# Side-chain substitutions in a minibinder against NusG

The target was the transcription termination/antitermination protein NusG from Bacteroidota: MSEIEKKWYVLRAISGKEAKVKEYLEADIKNSDLGEYVSQVLIPTEKVYQVRNGKKIVKERSYLPGYVLVEAALVGEVSHHLRNTPNVIGFLGGSDKPVPLRQSEVNRILGTVDELQETGEDLNVPYIVGETVKVTFGPFSGFSGIIEEVNSEKKKLKVMVKIFGRKTPLELGFMQVEKE

The starting design was a helical minibinder of 93 residues: SYLERKIEALEDEMMDLLQTINDTAWDIKQENPGNKRIQRLIKDFDKKVNRDLKRMLRLSEDEKVSEEEMIELLIKQTRADRNGFIRLLRKIQ

Modelled complex:
Amino acid sequence: MSEIEKKWYVLRAISGKEAKVKEYLEADIKNSDLGEYVSQVLIPTEKVYQVRNGKKIVKERSYLPGYVLVEAALVGEVSHHLRNTPNVIGFLGGSDKPVPLRQSEVNRILGTVDELQETGEDLNVPYIVGETVKVTFGPFSGFSGIIEEVNSEKKKLKVMVKIFGRKTPLELGFMQVEKE
Amino acid sequence: SYLERKIEALEDEMMDLLQTINDTAWDIKQENPGNKRIQRLIKDFDKKVNRDLKRMLRLSEDEKVSEEEMIELLIKQTRADRNGFIRLLRKIQ
């Protein structure tokens, strides 16, 4: 009886469907034999606002559109099962053999994810028209504005910022603002 | 009036340039998540552009500077920042 060695792999998902992929896989882990071979499913774009460059310390890691990380042993039919999960395109690294993340990459990602979990998840983004937000990325970092439109599918906001006494629209991603 | 339309046009150009910088810088960071050099270069440039904009807006609070003079200074600085961004992109390539 050997212990099943598990490594971290990257699934490429349809952009914007990462949470759905995670949901399907977690259900399969709970309700089938897959749970013996797949232990964790992580979305590296979990919405954790940590300060670094205008208040985002892990922005470069917290937005990897279309990527879902899995800790798995790819034995038998496991890789086929993962590939056939709804909204999954395949594994990063090609169709022949999935390439696991190197231990240094794993350590870096998991260390940053631990920090991210302190602020919670926002897979159901609660941005509502009329809310006041503060811009945290780019030329307008530090400015405040009011949300005029929310595009949940594209994860975009139209934020009205007052510049020269005039309301000026900015198009910003969900990860480029924070609630005030 | 002519002056009002001129100011509005310059404000529109300034905002378009800044929006382009914002969107392009974000995309480059997302496309290069493990590249510490690129992350640092974009971070430093973002801080520069943000600081330039804030400085110019603080100058607009001085009653000795007309609205037209202020927008002309802002667009001049924004065009310079855009040109600096282009140079940064060439350096990354």

All structures and binding outcomes were computed, and none was tested experimentally.

The site on NusG comprised a loop bearing Phe137, Pro139 and Phe140, the nearby strand residue Phe143, and a stretch from Ile163 to Gln176 that included Phe164 in a second loop. The binder's first two helices covered this largely hydrophobic surface, and its third reached target Phe164. Each variant was made from, and compared with, the best binder up to that point, termed the parent sequence.

## 1. Leu18Trp and Asn50Met

Binder Leu18, in helix 1, lay against target Pro139 and Phe140, while Asn50, in helix 2, hydrogen-bonded to the target backbone at Pro139 and Ser141. Together, Leu18Trp and Asn50Met were predicted to weaken binding greatly, and no reliable complex emerged. Crowding by tryptophan or loss of the asparagine amide could each have been responsible.

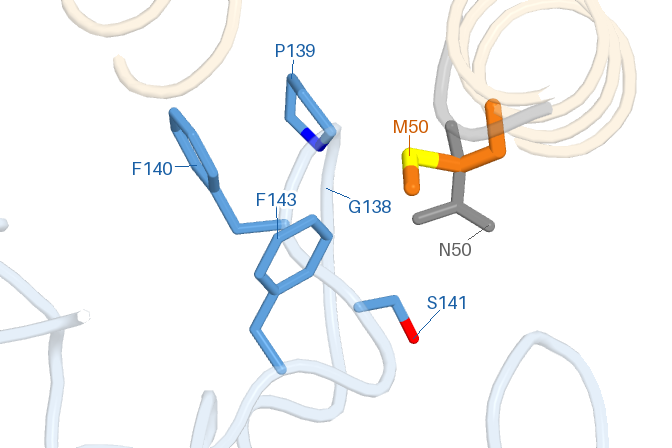
Asn50Met, overlaid on the parent pose, with the old side chain gray, the new one orange, and target Gly138, Pro139, Phe140, Ser141 and Phe143 blue. In every panel, a dashed line is a polar contact in that particular model; some don't hold up in repeat predictions, and the text doesn't count them.

## 2. Asn50Ile

Asn50Ile alone replaced the amide that bonded to target Pro139 and Ser141 with a branched hydrocarbon. The mutation was predicted to weaken binding severely. The binder's placement became uncertain, suggesting that this part of the loop needed a hydrogen-bonding partner despite its hydrophobic surroundings.

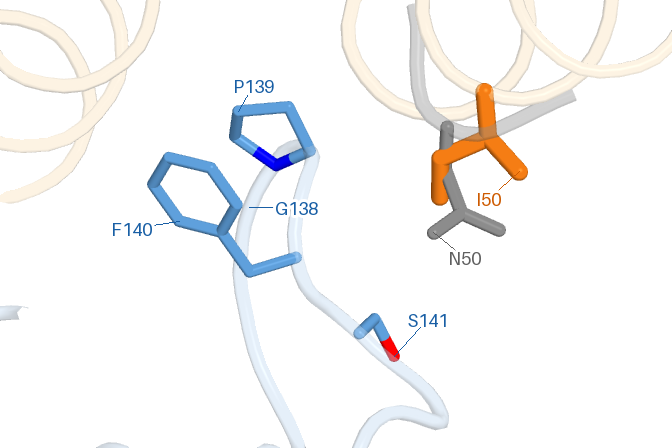
Asn50Ile beside target Gly138, Pro139, Phe140 and Ser141.

## 3. Leu18Asp and Leu74Glu

Leu18Asp changed the leucine facing target Pro139 and Phe140, and Leu74Glu changed the helix 3 leucine touching target Phe164. Binding was predicted to weaken sharply. No dependable pose was found. Burying carboxylates against nonpolar rings was probably costly, although the two effects could not be separated.

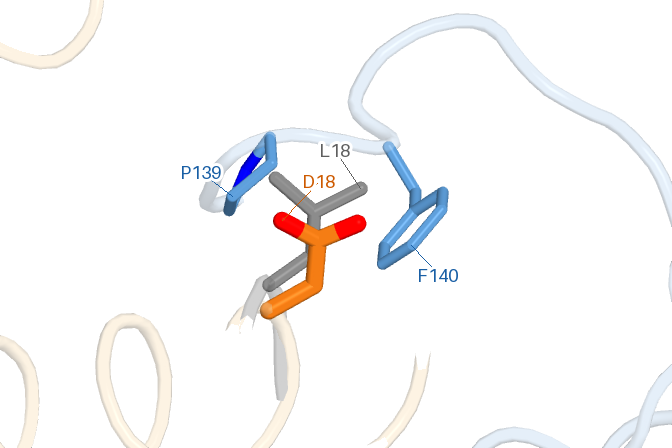
Leu18Asp, overlaid on the parent pose, near target Pro139 and Phe140.

## 4. Leu74Ser

Leu74Ser put a small polar residue where leucine had met target Phe164. It was predicted to strengthen binding, and this variant became the parent sequence. Serine still touched Phe164, and binder Asp46 gained a contact with target Gly138. A large side chain thus seemed unnecessary at position 74, but the contacts did not clearly explain the gain.

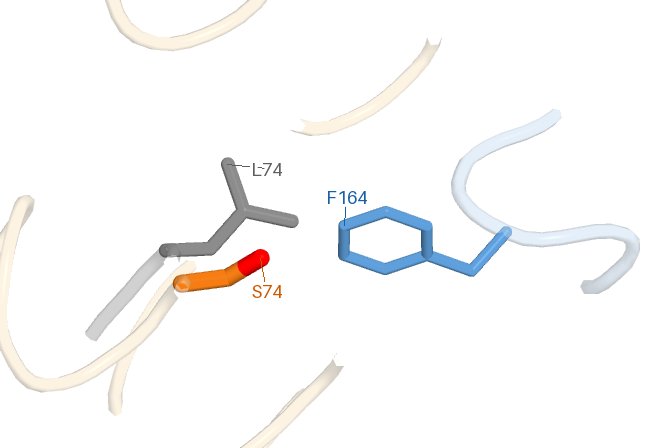
Leu74Ser next to target Phe164.

## 5. Asp46Glu

Binder Asp46, in helix 2, now rested against target Gly138, and Asp46Glu lengthened it by a methylene group. The mutation was predicted to weaken binding substantially.

Glutamate reached target Gly138 and Pro139, but binder Asn22, Ala25 and Lys29 all lost contact with target Phe137. Helix 1 instead acquired contacts with target Ile14 and Lys17, including a salt bridge from binder Asp16 to the lysine. Accommodating the longer acid may have drawn this helix away from Phe137.

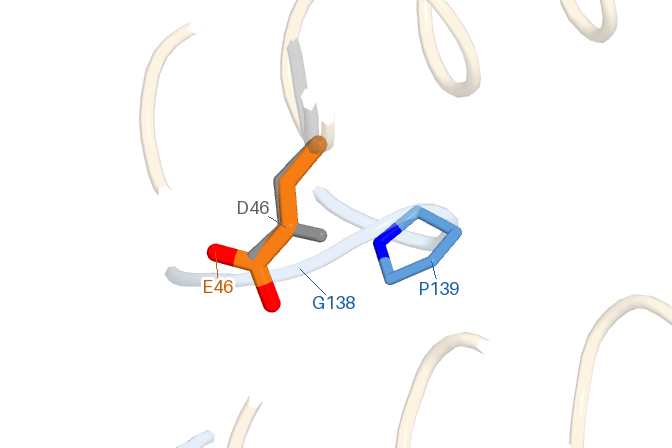
Asp46Glu near target Gly138 and Pro139, with the parent overlaid on the variant's pose.

## 6. Ile21Arg and Asp46Arg

Ile21Arg and Asp46Arg replaced residues that touched target Pro139 and Gly138, respectively. The pair was predicted to weaken binding greatly and left the binding mode unresolved. Long, positively charged side chains plausibly fitted poorly against this uncharged loop, though either arginine might have been enough.

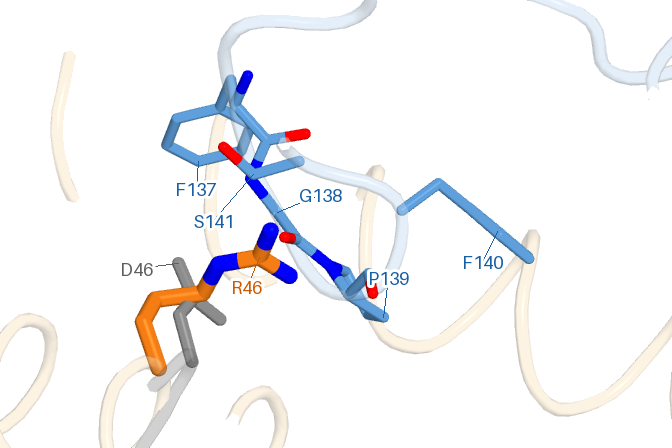
Asp46Arg, overlaid on the parent pose, along the target loop from Phe137 to Ser141.

## 7. Gln19Ile

Binder Gln19, in helix 1, lay against target Glu171 and hydrogen-bonded to its backbone. With Gln19Ile, binding was predicted to weaken markedly. Isoleucine contacted target Phe140 and Leu170 instead, and binder Met70 reached target Phe164. The added nonpolar contacts apparently could not make up for the hydrogen bond to the strand.

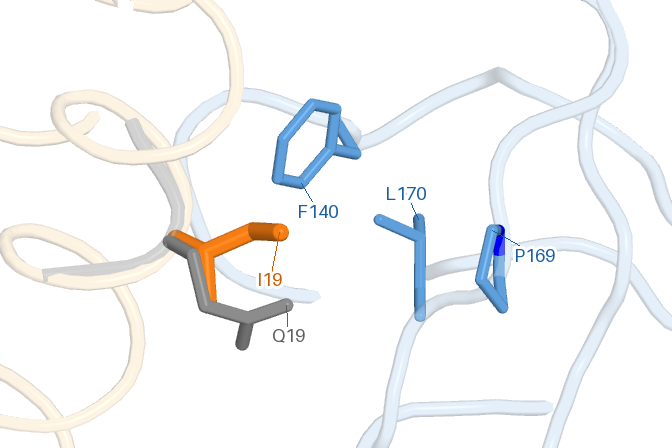
Gln19Ile near target Phe140, Pro169 and Leu170, with the parent overlaid on the variant's pose.

## 8. Gln19Phe

Gln19Phe exchanged the same glutamine, the partner of target Glu171, for an aromatic residue. It was predicted to weaken binding severely, and the binder could not be placed reliably. Like isoleucine, phenylalanine lacks a polar side-chain group, which supported a role for the hydrogen bond.

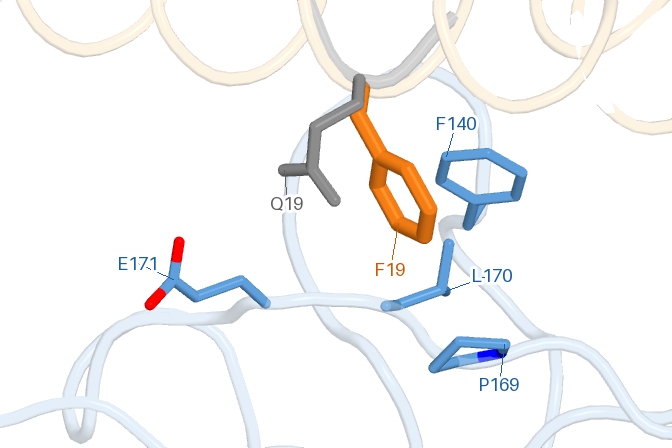
Gln19Phe, overlaid on the parent pose, near target Phe140, Pro169, Leu170 and Glu171.

## 9. Asp23Leu and Val49Ser

Binder Asp23, in helix 1, only grazed target Glu171, whereas Val49, in helix 2, sat against target Pro139. Combining Asp23Leu with Val49Ser was predicted to weaken binding greatly.

Leucine met Glu171 and serine stayed on Pro139, but the binder shifted. Despite new contacts elsewhere, its Asn22 and Ala25 left target Phe137, and its Met14 left target Phe164. Reduced hydrophobic cover of the proline was one possible cause, but neither mutation was tried alone.

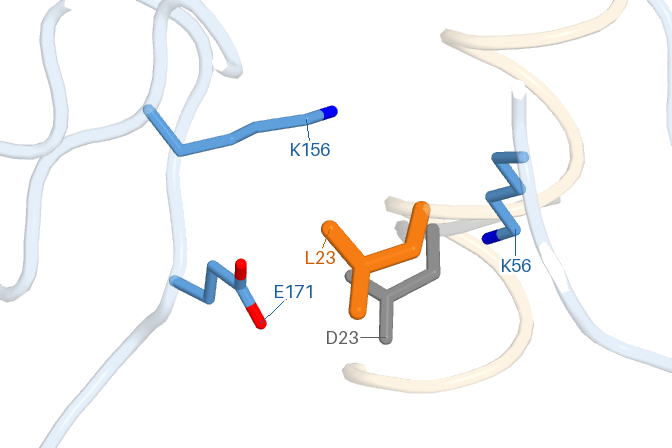
Asp23Leu with target Lys56, Lys156 and Glu171, the parent overlaid on the variant's pose.

## 10. Asp46Leu

Asp46Leu replaced the acid beside target Gly138 with a nonpolar residue of similar shape. The mutation was predicted to strengthen binding and joined Leu74Ser in the parent sequence. Leucine spanned target Phe137, Gly138 and Pro139, although binder Ala25 eased away from Phe137. It probably covered the loop without the cost of burying a charge, consistent with the glutamate and arginine variants.

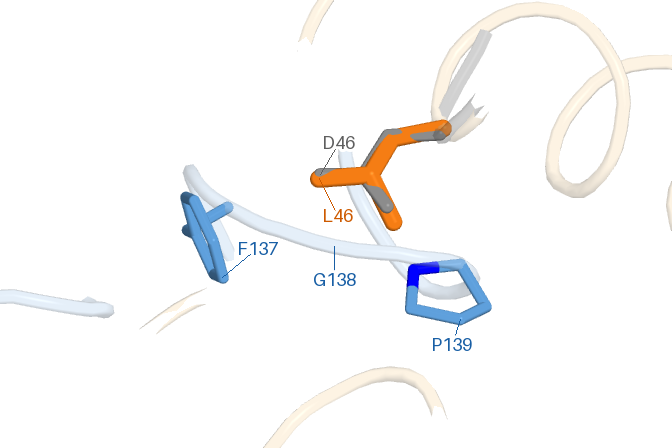
Asp46Leu beside target Phe137, Gly138 and Pro139.

## 11. Gln19His and Leu46Ala

Gln19His altered the hydrogen-bond partner of target Glu171, and Leu46Ala shortened the leucine lying across target Phe137 to Pro139. This variant was predicted to weaken binding.

Histidine kept the backbone hydrogen bond and also touched target Phe140 and Leu170. Alanine scarcely reached the loop, and binder Leu18 lost target Pro139, while binder Ala25 regained Phe137. Thinner packing on the loop was a likely cause, though histidine may have contributed.

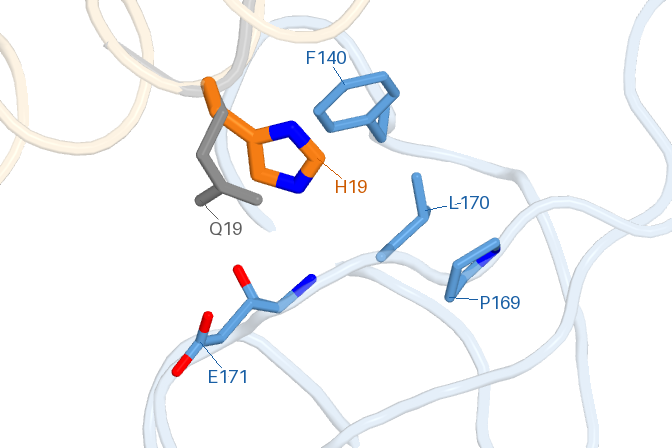
Gln19His near target Phe140, Pro169, Leu170 and Glu171, with the parent overlaid on the variant's pose.

## 12. Met15Phe and Leu18Pro

In helix 1, Met15 contacted target Phe140, Ile163 and Thr168, and Leu18 contacted target Pro139 and Phe140. Met15Phe with Leu18Pro was predicted to weaken binding sharply. No well-defined complex resulted. Proline, which lacks a backbone amide hydrogen, may have disrupted the helix, and the rigid phenylalanine may also have fitted poorly.

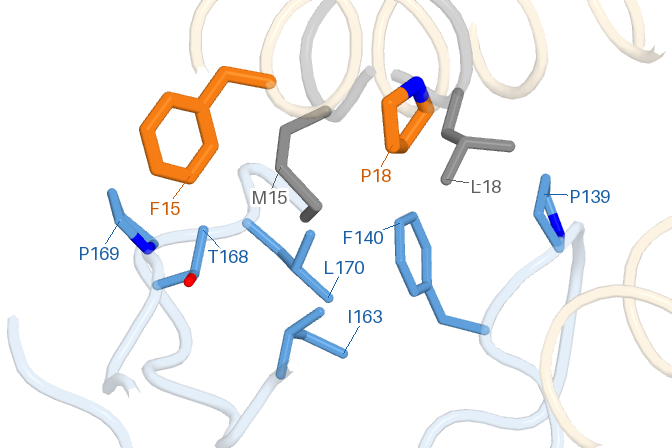
Met15Phe and Leu18Pro, overlaid on the parent pose, near target Pro139, Phe140, Ile163, Thr168 and Leu170.

## 13. Ala25Leu and Leu57Asn

Binder Ala25, in helix 1, lay at the fringe of target Phe137, while Leu57, in helix 2, touched target Phe143, Ile163 and Phe164. Ala25Leu and Leu57Asn together were predicted to strengthen binding, and both entered the parent sequence.

Leu25 remained peripheral, whereas Asn57 hydrogen-bonded to the backbone of target Phe164. Binder Glu11 and Met15 gained contacts with Phe164 as Ile71 and Ser74 lost theirs. Binder Leu53 also reached target Ile163, and binder Ile21 left target Pro139. The new hydrogen bond was a plausible explanation, but the gain could be assigned only to the pair.

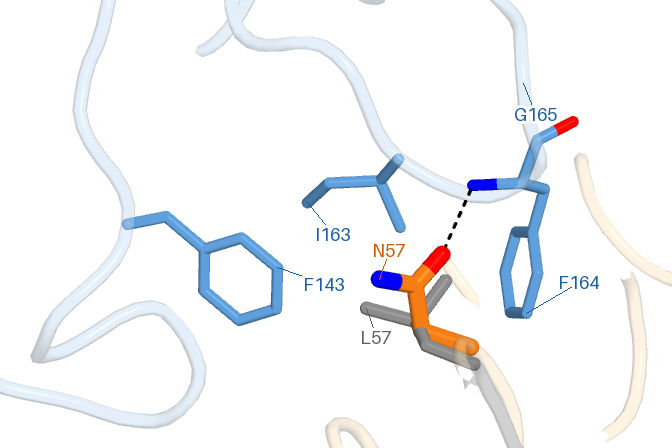
Leu57Asn beside target Phe143, Ile163, Phe164 and Gly165.

## 14. Met15Val

Met15Val shortened a side chain that now touched target Phe140, Ile163, Phe164 and Thr168. Binding was predicted to stay about the same, and the mutation was not retained. Valine kept only the two phenylalanine contacts, and packing was lost between binder Gln19 and target Glu171 and between binder Leu53 and target Ile163. Reaching the aromatic rings may have been sufficient at this position.

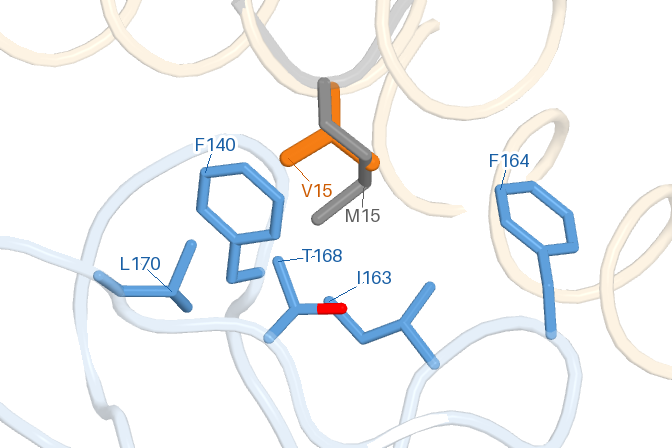
Met15Val among target Phe140, Ile163, Phe164, Thr168 and Leu170.

## 15. Lys29Met

Binder Lys29, in helix 1, leaned on target Phe137. Lys29Met was predicted to leave binding essentially unchanged, so the parent sequence kept lysine. The binder moved, but methionine preserved the contact, suggesting that it depended on the nonpolar part of the side chain more than on charge.

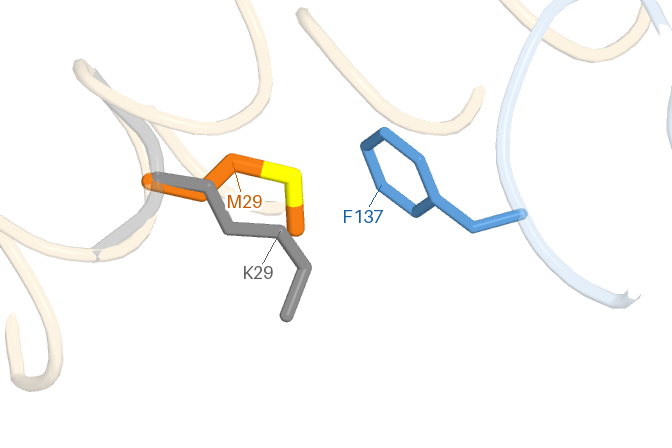
Lys29Met beside target Phe137, with the parent overlaid on the variant's pose.

## 16. Leu53Lys

Binder Leu53, in helix 2, sat among target Phe140, Phe143, Ile163 and Phe164. Leu53Lys was predicted to weaken binding greatly. Lysine made only glancing contact with target Pro139, Phe143 and Phe164, and the repositioned binder lost the contact between its Glu8 and target Arg166. This hydrophobic cluster probably offered nothing to compensate for burying a charge.

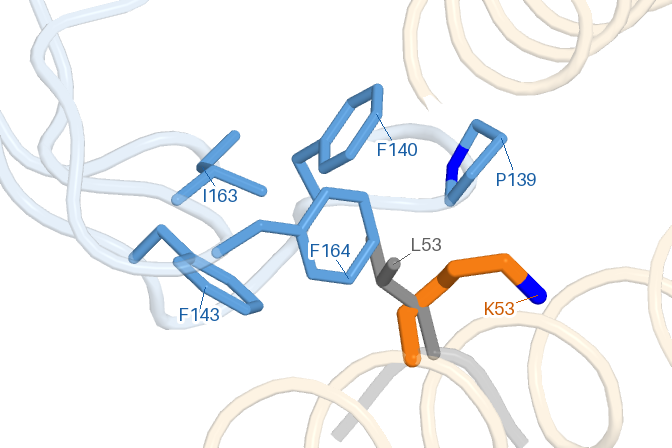
Leu53Lys among target Pro139, Phe140, Phe143, Ile163 and Phe164.

## Final design and interface preferences

The best design carried Ala25Leu, Asp46Leu, Leu57Asn and Leu74Ser: SYLERKIEALEDEMMDLLQTINDTLWDIKQENPGNKRIQRLIKDFLKKVNRDLKRMNRLSEDEKVSEEEMIELSIKQTRADRNGFIRLLRKIQ

It was predicted to bind far more strongly than the starting design, and its interface was modeled with confidence.

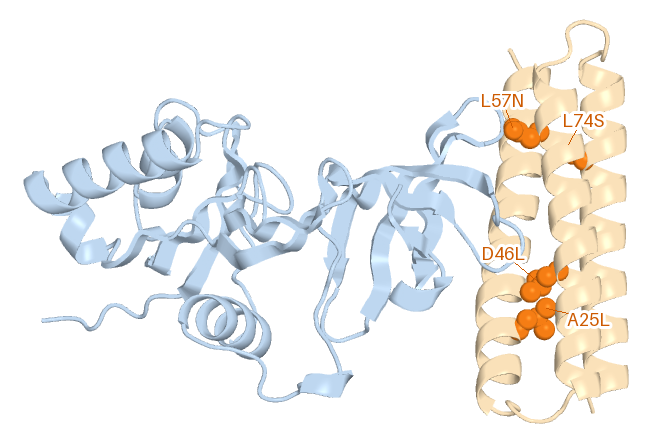
The final complex, with the target pale blue, the binder pale orange, and side chains that differ from the start as orange spheres.

The predictions favored aliphatic side chains over the target's hydrophobic surface. The clearest cases were binder Leu46, across target Phe137 to Pro139, and binder Leu53, in the cluster around target Phe140 and Phe164. Binder Leu18 and Val49 fitted this pattern but were changed only in double variants. Position 15 accepted methionine or valine, position 29 accepted lysine or methionine, and position 74 favored serine over leucine.

Where the target offered its backbone, the models favored hydrogen-bonding side chains: binder Gln19 for target Glu171, Asn50 for target Pro139 and Ser141, and possibly Asn57 for target Phe164. Binder Trp26 also covered target Phe137, Met175 and Gln176, and binder Glu11 and Asp12 formed salt bridges with target Arg166, though these positions were never varied.

The predictions argued most directly against charge at binder positions 46 and 53, and against trading the amides at positions 19 and 50 for hydrophobic side chains.